The target is the ethyl tert-butyl ether degradation protein EthD from Actinomycetes.

Target sequence: MTNTLLALYNQPKDPAAFDRHYEETHSELGLAFPGLQSFSGTHPDLGADGSPAPYYFVAILTFDDEDALSAALASPAGEAAVADLANFAGAGVTLLHGPTTVYK

Starting nanobody, numbered sequentially along the chain: QVQLVESGGGLVQAGGSLRLSCAASGFTSRISFTWWYRQAPGKEREWVAAINVASGNTWYADSVKGRFTISRDNAKNTVYLQMNSLKPEDTAVYYCNVLAYVSRRMMPQYWGQGTQVTVSA

Co-folded model of the target and the binder:
């Protein structure tokens, strides 16, 4: 069963610096994950009243199964990606992962 | 109760050295990464160094490379930051932060309370 890794990034104090580091460096570390099926991210829109979303950026990575995801996190590529969080995600990040049901 | 306690801060003259400790207690889960961050008054928190506690691999910010060394003592569940050739710009509150497994599917961050480092000219 497809397994998804979610990285939920809190609002950074310098969004431009966050985006630059992510686009220039962190995304390449994520692309190096063995067994990666797909990799996307989204900047959630502001609320209708202009308020910020609960998270600034959400990264979404999929793997063919739980073993593929676990192996990716344990790999040198996974280690490098987790270590790199310190370079741009100082406001905090939550990592979640689990099985994914595809409805379409 | 899970706690991270930083210690070893103090007042030192430029060119001096300090060794910070980050002691973890109450963790029943595996700690995978430890970072040191610092925050100077009126500035954003910045990372300083990182270690994968299991592998021993280390990473450093450019501003501290060659001056700071991060290390571990797994028997004491403690991570150290050796700070040499200290400069006034190293003045900050230093925090440790850990990423630990709570379950196979969740890796939350935990923060300590910080220790003050003051480097006089």
């Amino acid at each position: 069963m497809t397994n998804t890794l979610l990285a939920l990034y809190n609002q950074p104090k310098d969004p431009a610096a966050f985006d630059r580091h992510y686009e220039e460096t962190h995304s390449e570390l994520g692309l190096a994950f063995p067994g990666l099926q797909s990799f996307s991210g989204t900047h959630p829109d502001l609320g209708a009243d202009g308020s910020p979303a609960p998270y600034y950026f959400v990264a979404i990575l999929t793997f063919d199964d739980e073993d593929a995801l676990s192996a990716a996190l344990a790999s040198p590529a996974g280690e490098a990606a987790v270590a790199d969080l310190a370079n741009f995600a100082g406001a905090g990040v939550t990592l979640l992962h689990g099985p994914t049901t595809v409805y379409k | 109760q899970v706690q991270l306690v930083e210690s070893g801060g103090g007042l030192v003259q430029a060119g001096g050295s300090l060794r910070l400790s980050c002691a973890a207690s109450g963790f029943t889960s595996r700690i995978s990464f430890t970072w040191w961050y610092r925050q100077a008054p009126g500035k954003e928190r910045e990372w300083v160094a990182a270690i994968n506690v299991a592998s021993g691999n280390t990473w450093y910010a450019d501003s501290v490379k060659g001056r700071f060394t991060i290390s571990r003592d797994n028997a004491k569940n403690t991570v150290y930051l050796q700070m040499n050739s200290l400069k006034p710009e190293d003045t900050a509150v230093y925090y440790c932060n850990v990423l630990a497994y709570v379950s196979r599917r969740m890796m939350p961050q935990y923060w300590g309370q910080g220790t003050q480092v003051t480097v006089s000219a």

All the structures and binding effects described here are computed, and none has been measured.

The first mutant carries R104->P in the nanobody's CDR3, and its predicted binding is far stronger. The starting design has no reliable placement on the target, whereas this one docks, with P104 just grazing the target's H97. So slight a contact hardly explains the gain; proline may instead restrict the loop to a shape that fits. This mutant becomes the reference.

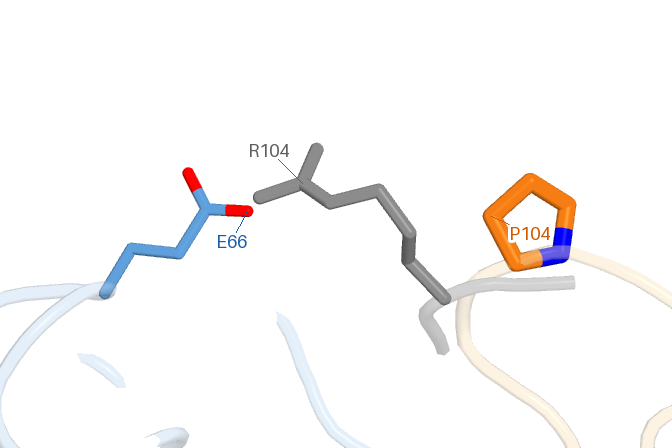
R104->P near the target's E66, with the old side chain in gray, the new one in orange and target residues in blue. The close-ups each come from a single predicted structure, whose polar contacts are dashed; the description keeps to bonds found in a majority of the models.

Combining S29->G in CDR1 with the reversion P104->R scores far below the reference. S29 has no consistent target contact to lose, yet the docking becomes uncertain again. Restoring the starting arginine is the likelier cause, although the glycine's effect cannot be separated out.

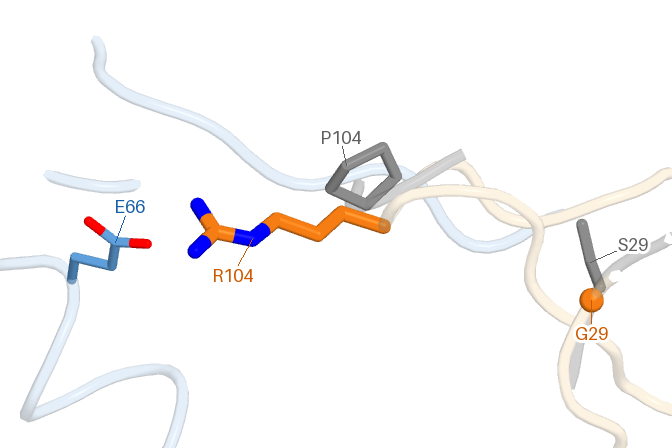
The P104->R, S29->G mutant laid onto the reference pose, with the target's E66.

In CDR2, W59->R is predicted to be very damaging. The tryptophan lies against E79 and A83 of a target helix, and with arginine no convincing complex forms. A positive charge might seem a good match for E79, but this spot probably needs the broad, flat ring.

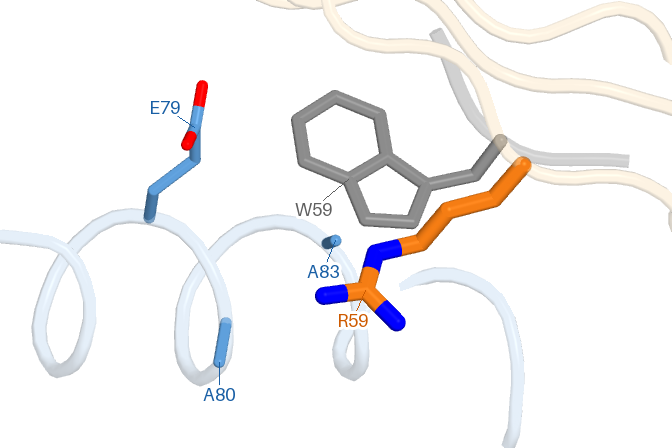
W59->R beside the target's E79, A80 and A83.

With R105->Q in CDR3, predicted binding is greatly reduced. R105 makes a backbone-to-backbone hydrogen bond with H97 in a target strand and rests against H97 and P99, while Q105 keeps no stable contact. The nanobody shifts, and its W47 loses a hydrogen bond to the target's N87 as its N57 comes away from E79. Glutamine has the same backbone, so the arginine side chain presumably helps hold the pairing in place.

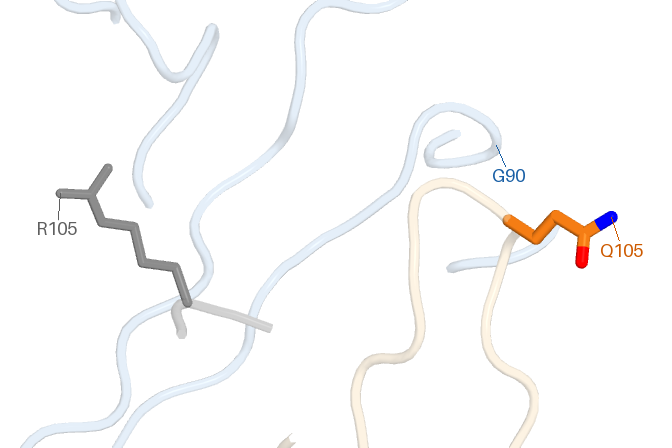
R105->Q near the target's G90, with the old binder laid onto the new pose.

The CDR1 edit F33->E also scores far below the reference. F33 covers E79, V82 and A83 on the target helix, and the mutant has no dependable pose. Glutamate would bring a charge onto a largely nonpolar patch and next to another acid, both of which are likely to be costly.

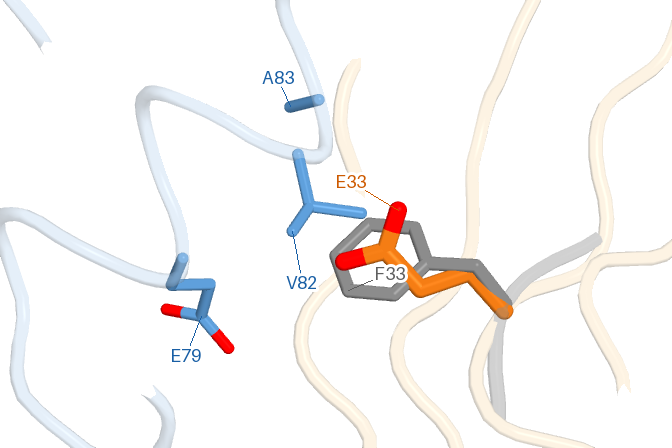
F33->E laid onto the reference pose, with the target's E79, V82 and A83.

When Y101->D and R105->F are made together in CDR3, predicted binding is much weaker. Y101 only brushes the target's H97, whereas R105 pairs with its backbone, and the double mutant cannot be docked reliably. The earlier glutamine result casts suspicion on position 105, but the aspartate could contribute too.

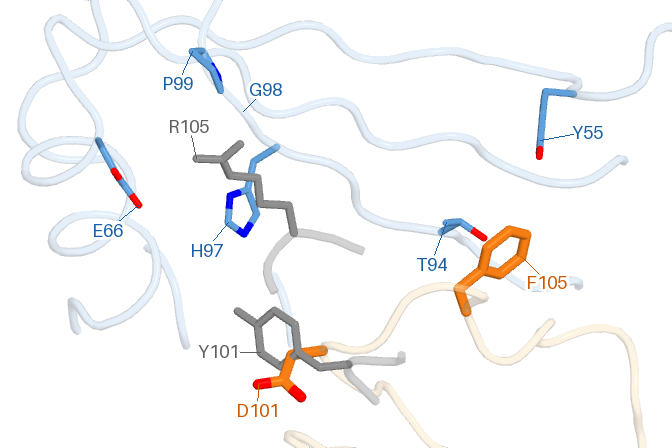
R105->F and Y101->D laid onto the reference pose, with the target's Y55, E66, T94 and H97 to P99.

Further along CDR3, M107->L scores below the reference. Leucine keeps both of methionine's interactions with the target's L95, the backbone hydrogen bond and the packing. What disappears is a backbone hydrogen bond between the nanobody's Q109 and the target's V93, so the branched side chain may disturb the neighbouring stretch of the pairing in this design.

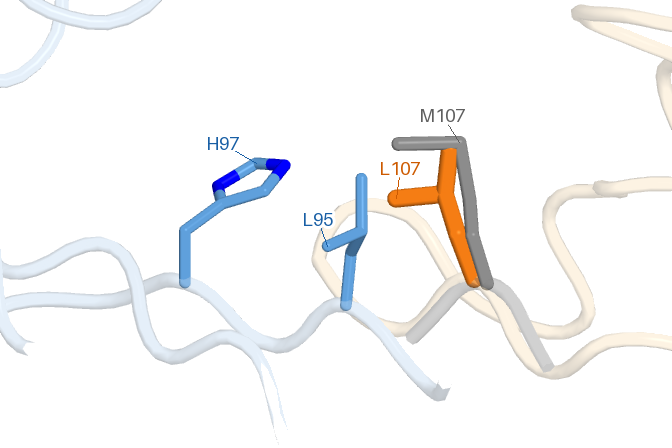
M107->L beside the target's L95 and H97.

The pair Y101->S and R105->K is predicted to be highly damaging. The model no longer settles on a pose, leaving no sign of either residue's contact with the target's H97. Lysine preserves the positive charge, so either charge alone is insufficient at 105 or Y101 matters more than its light contact suggests.

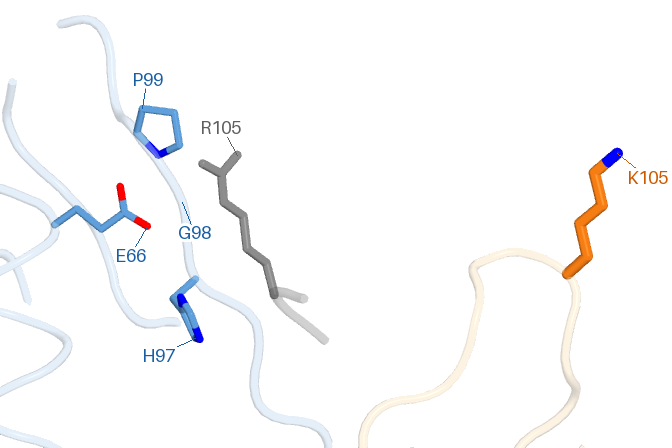
R105->K laid onto the reference pose, with the target's E66, H97, G98 and P99.

Predicted binding is weaker with S55->V in CDR2. The serine hydrogen-bonds to the target's E79, which valine, lacking a hydroxyl, merely skims. Elsewhere the nanobody's Y37 gains a hydrogen bond to the backbone of the target's A86, and its M106 loses contact with T94. The missing bond to the carboxylate is the simplest explanation for the net loss.

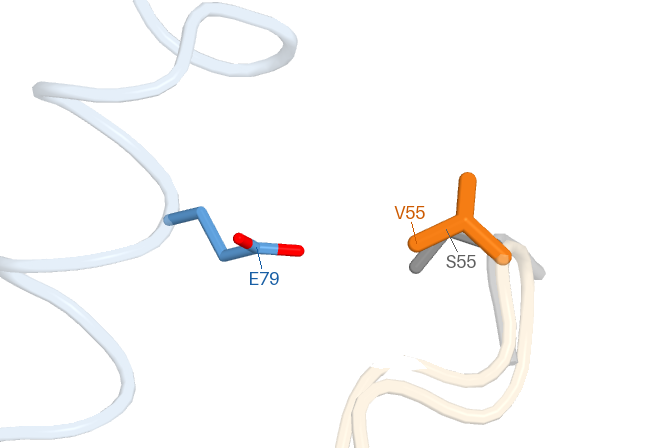
S55->V beside the target's E79.

W35->R, at the end of CDR1, sharply reduces predicted binding. The tryptophan sits on V82 and A86 of the target helix, and the arginine mutant finds no clear binding mode. These nonpolar side chains suit an aromatic ring and offer nothing to compensate a buried charge.

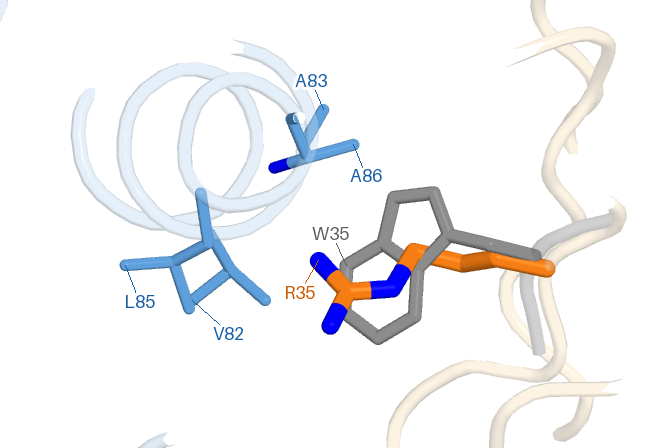
W35->R laid onto the reference pose, with the target's V82, A83, L85 and A86.

Back in CDR2, S55->W scores far below the reference. The serine's hydrogen bond to the target's E79 goes, and so does any trustworthy docking. Together with the valine result, this suggests that the position needs a small polar group, with excess bulk adding to the penalty.

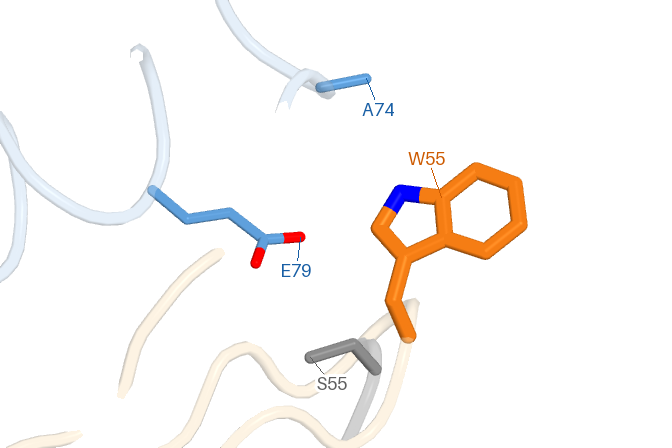
S55->W near the target's A74 and E79.

The nearby edit N52->S is predicted to be advantageous. Asparagine and serine both hydrogen-bond to the target's E79, and the only other difference is that the nanobody's N57 stops packing against that glutamate. The contacts do not explain the gain, though the shorter donor may fit more comfortably. S52 is carried forward in the new reference.

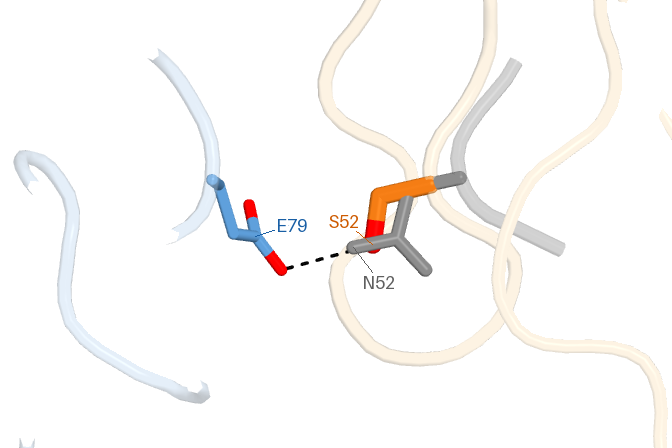
N52->S beside the target's E79.

With W35->F in CDR1 and P104->T in CDR3, predicted binding is far weaker. In the current reference, W35 lies on the target's V82 and A86 and hydrogen-bonds to the backbone of A83; phenylalanine, smaller and without the indole NH, retains only A86. The nanobody also loses W47's bond to N87 and M106's packing on T94. T104 grazes the target's H97 much as proline does, so the visible damage points to position 35, but a looser CDR3 could share the blame.

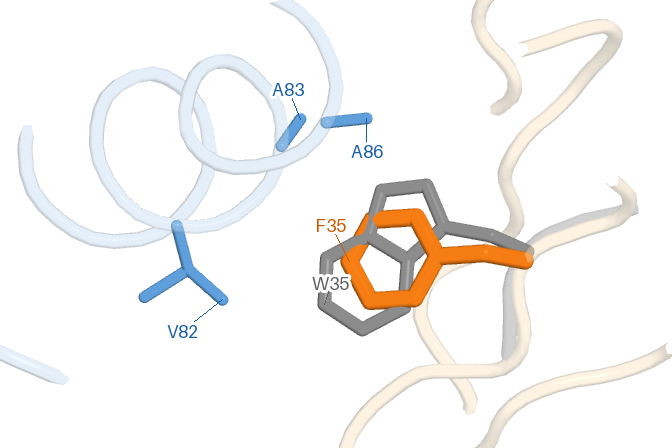
W35->F beside the target's V82, A83 and A86.

F33->R is predicted to be severely damaging. The ring's packing on the target's E79, V82 and A83 gives way to an ill-defined complex. Since both charges fare badly here, the need is probably for nonpolar coverage of the helix, whatever attraction E79 might offer an arginine.

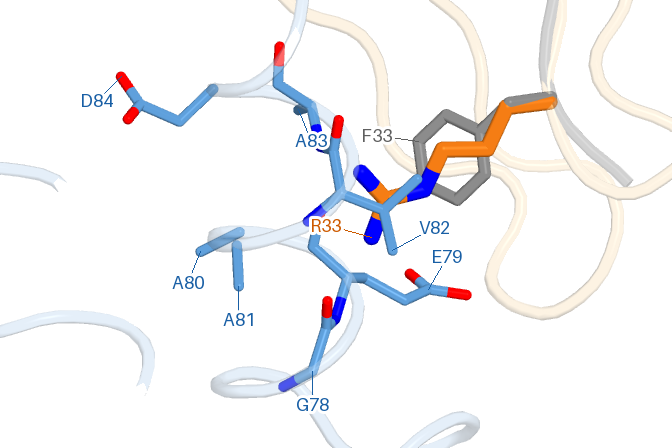
F33->R laid onto the reference pose, with target residues G78 to D84.

Predicted binding is improved by V53->M in CDR2 together with P108->E in CDR3. Neither residue at 53 engages the target consistently, and E108, like the proline, only just reaches the target's V93 and T94. The nanobody's Q109 actually loses its packing on V93. The contacts leave the gain unexplained, and neither edit can be credited alone. Both pass into the new reference.

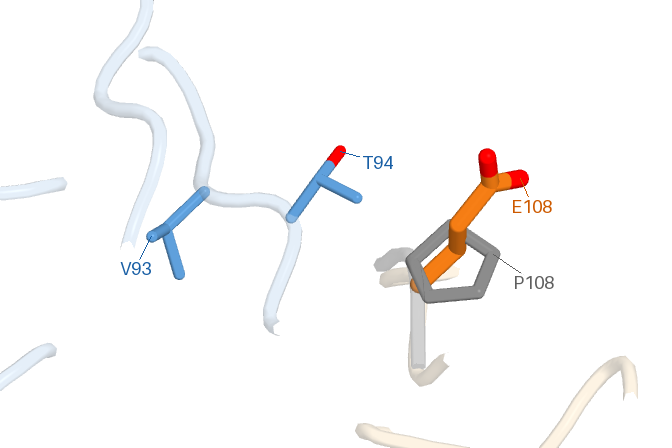
P108->E beside the target's V93 and T94.

The more conservative CDR1 edit F33->L scores far below the reference. Leucine still contacts the target's V82 and A83 but no longer E79, and new packing of the nanobody's W35 on A83 does not make up the difference. Hydrophobicity alone seems insufficient, and the reach and flat face of the phenyl ring probably matter as well.

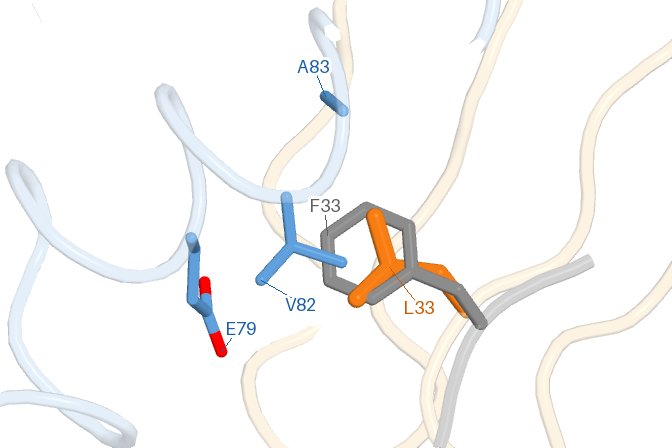
F33->L beside the target's E79, V82 and A83.

Pairing S52->T in CDR2 with L99->R in CDR3 greatly weakens predicted binding. S52 hydrogen-bonds to the target's E79 and L99 lies lightly against its V82 and L95, but the mutant has no credible pose. Arginine would put a charge between nonpolar residues of the helix and strand, while threonine's extra methyl could crowd the glutamate. Either or both may be responsible.

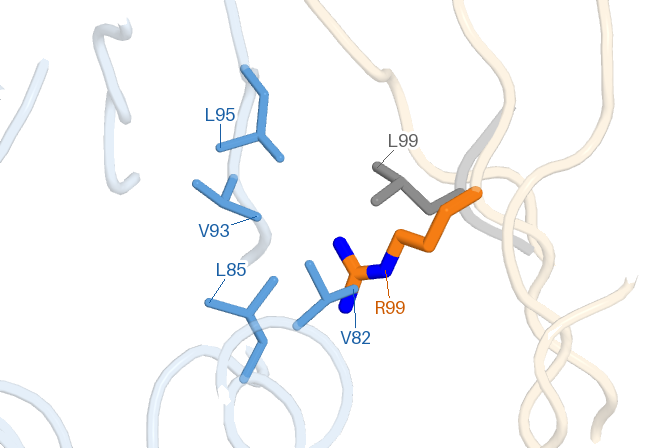
L99->R laid onto the reference pose, with the target's V82, L85, V93 and L95.

N57->R in CDR2 with P104->N in CDR3 is predicted to be tolerated, scoring level with the reference. Arginine replaces N57's hydrogen bond to the target's E79 with a salt bridge and adds a hydrogen bond to the backbone of P76. N104 touches the target's H97 as lightly as proline does. Proline is thus not indispensable in this setting, although a gain at one position could mask a loss at the other. Neither edit is kept.

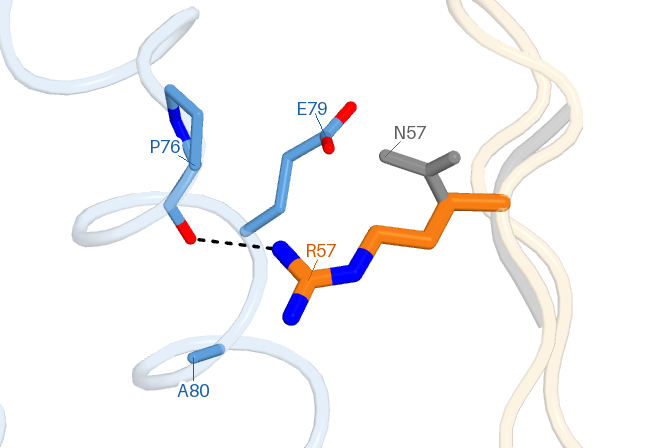
N57->R beside the target's P76, E79 and A80.

When M107->L is tried again on the present reference, predicted binding is essentially unchanged. Leucine again preserves the backbone hydrogen bond and packing with the target's L95, and this time no contact is lost elsewhere. Its earlier cost may have depended on the surrounding sequence, which now includes E108 next door. The reference keeps methionine.

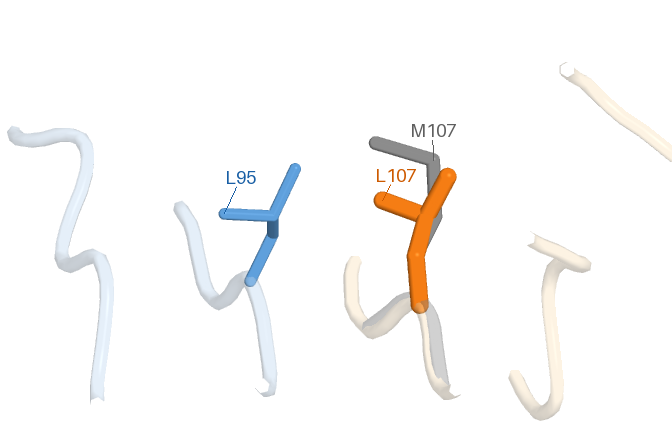
M107->L beside the target's L95.

The best design overall carries N52->S, V53->M, R104->P and P108->E. It has a confidently modelled interface and far stronger predicted binding than the start.

Final sequence: QVQLVESGGGLVQAGGSLRLSCAASGFTSRISFTWWYRQAPGKEREWVAAISMASGNTWYADSVKGRFTISRDNAKNTVYLQMNSLKPEDTAVYYCNVLAYVSPRMMEQYWGQGTQVTVSA

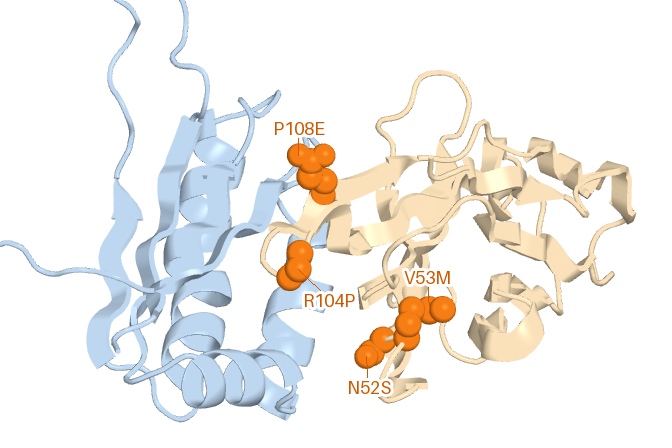
The final complex, with the target in pale blue, the nanobody in pale orange and the side chains that differ from the start as orange spheres.

Against this target, the predictions favor aromatic coverage of the helix from E79 to N87. The nanobody's F33, W35 and W59 cover E79, V82, A83 and A86, with W35 also bonding to the backbone of A83. Framework residues Y37 and W47 extend the patch over A86, and W47 hydrogen-bonds to N87. Around the target's E79, the predictions favor hydrogen-bond donors in CDR2: small serines at 52 and 55, and asparagine, or possibly arginine, at 57. The framework's E44 adds a salt bridge to the target's K13, though no mutant tests its value.

The other anchor is CDR3 running along the target strand from V93 to H97. Here the predictions favor arginine at 105, paired with the backbone of H97, and methionine at 106, resting on T94 and L96. Position 107 pairs with L95 and suits methionine or, in the final background, leucine, while Q109 bonds to the backbone of V93. Proline at 104 is much preferred to arginine, probably for the shape it gives the loop. What the predictions advise against is charge in place of the aromatics at 33, 35 and 59, a smaller hydrophobe at 33, a nonpolar or bulky side chain at 55, and replacing R105.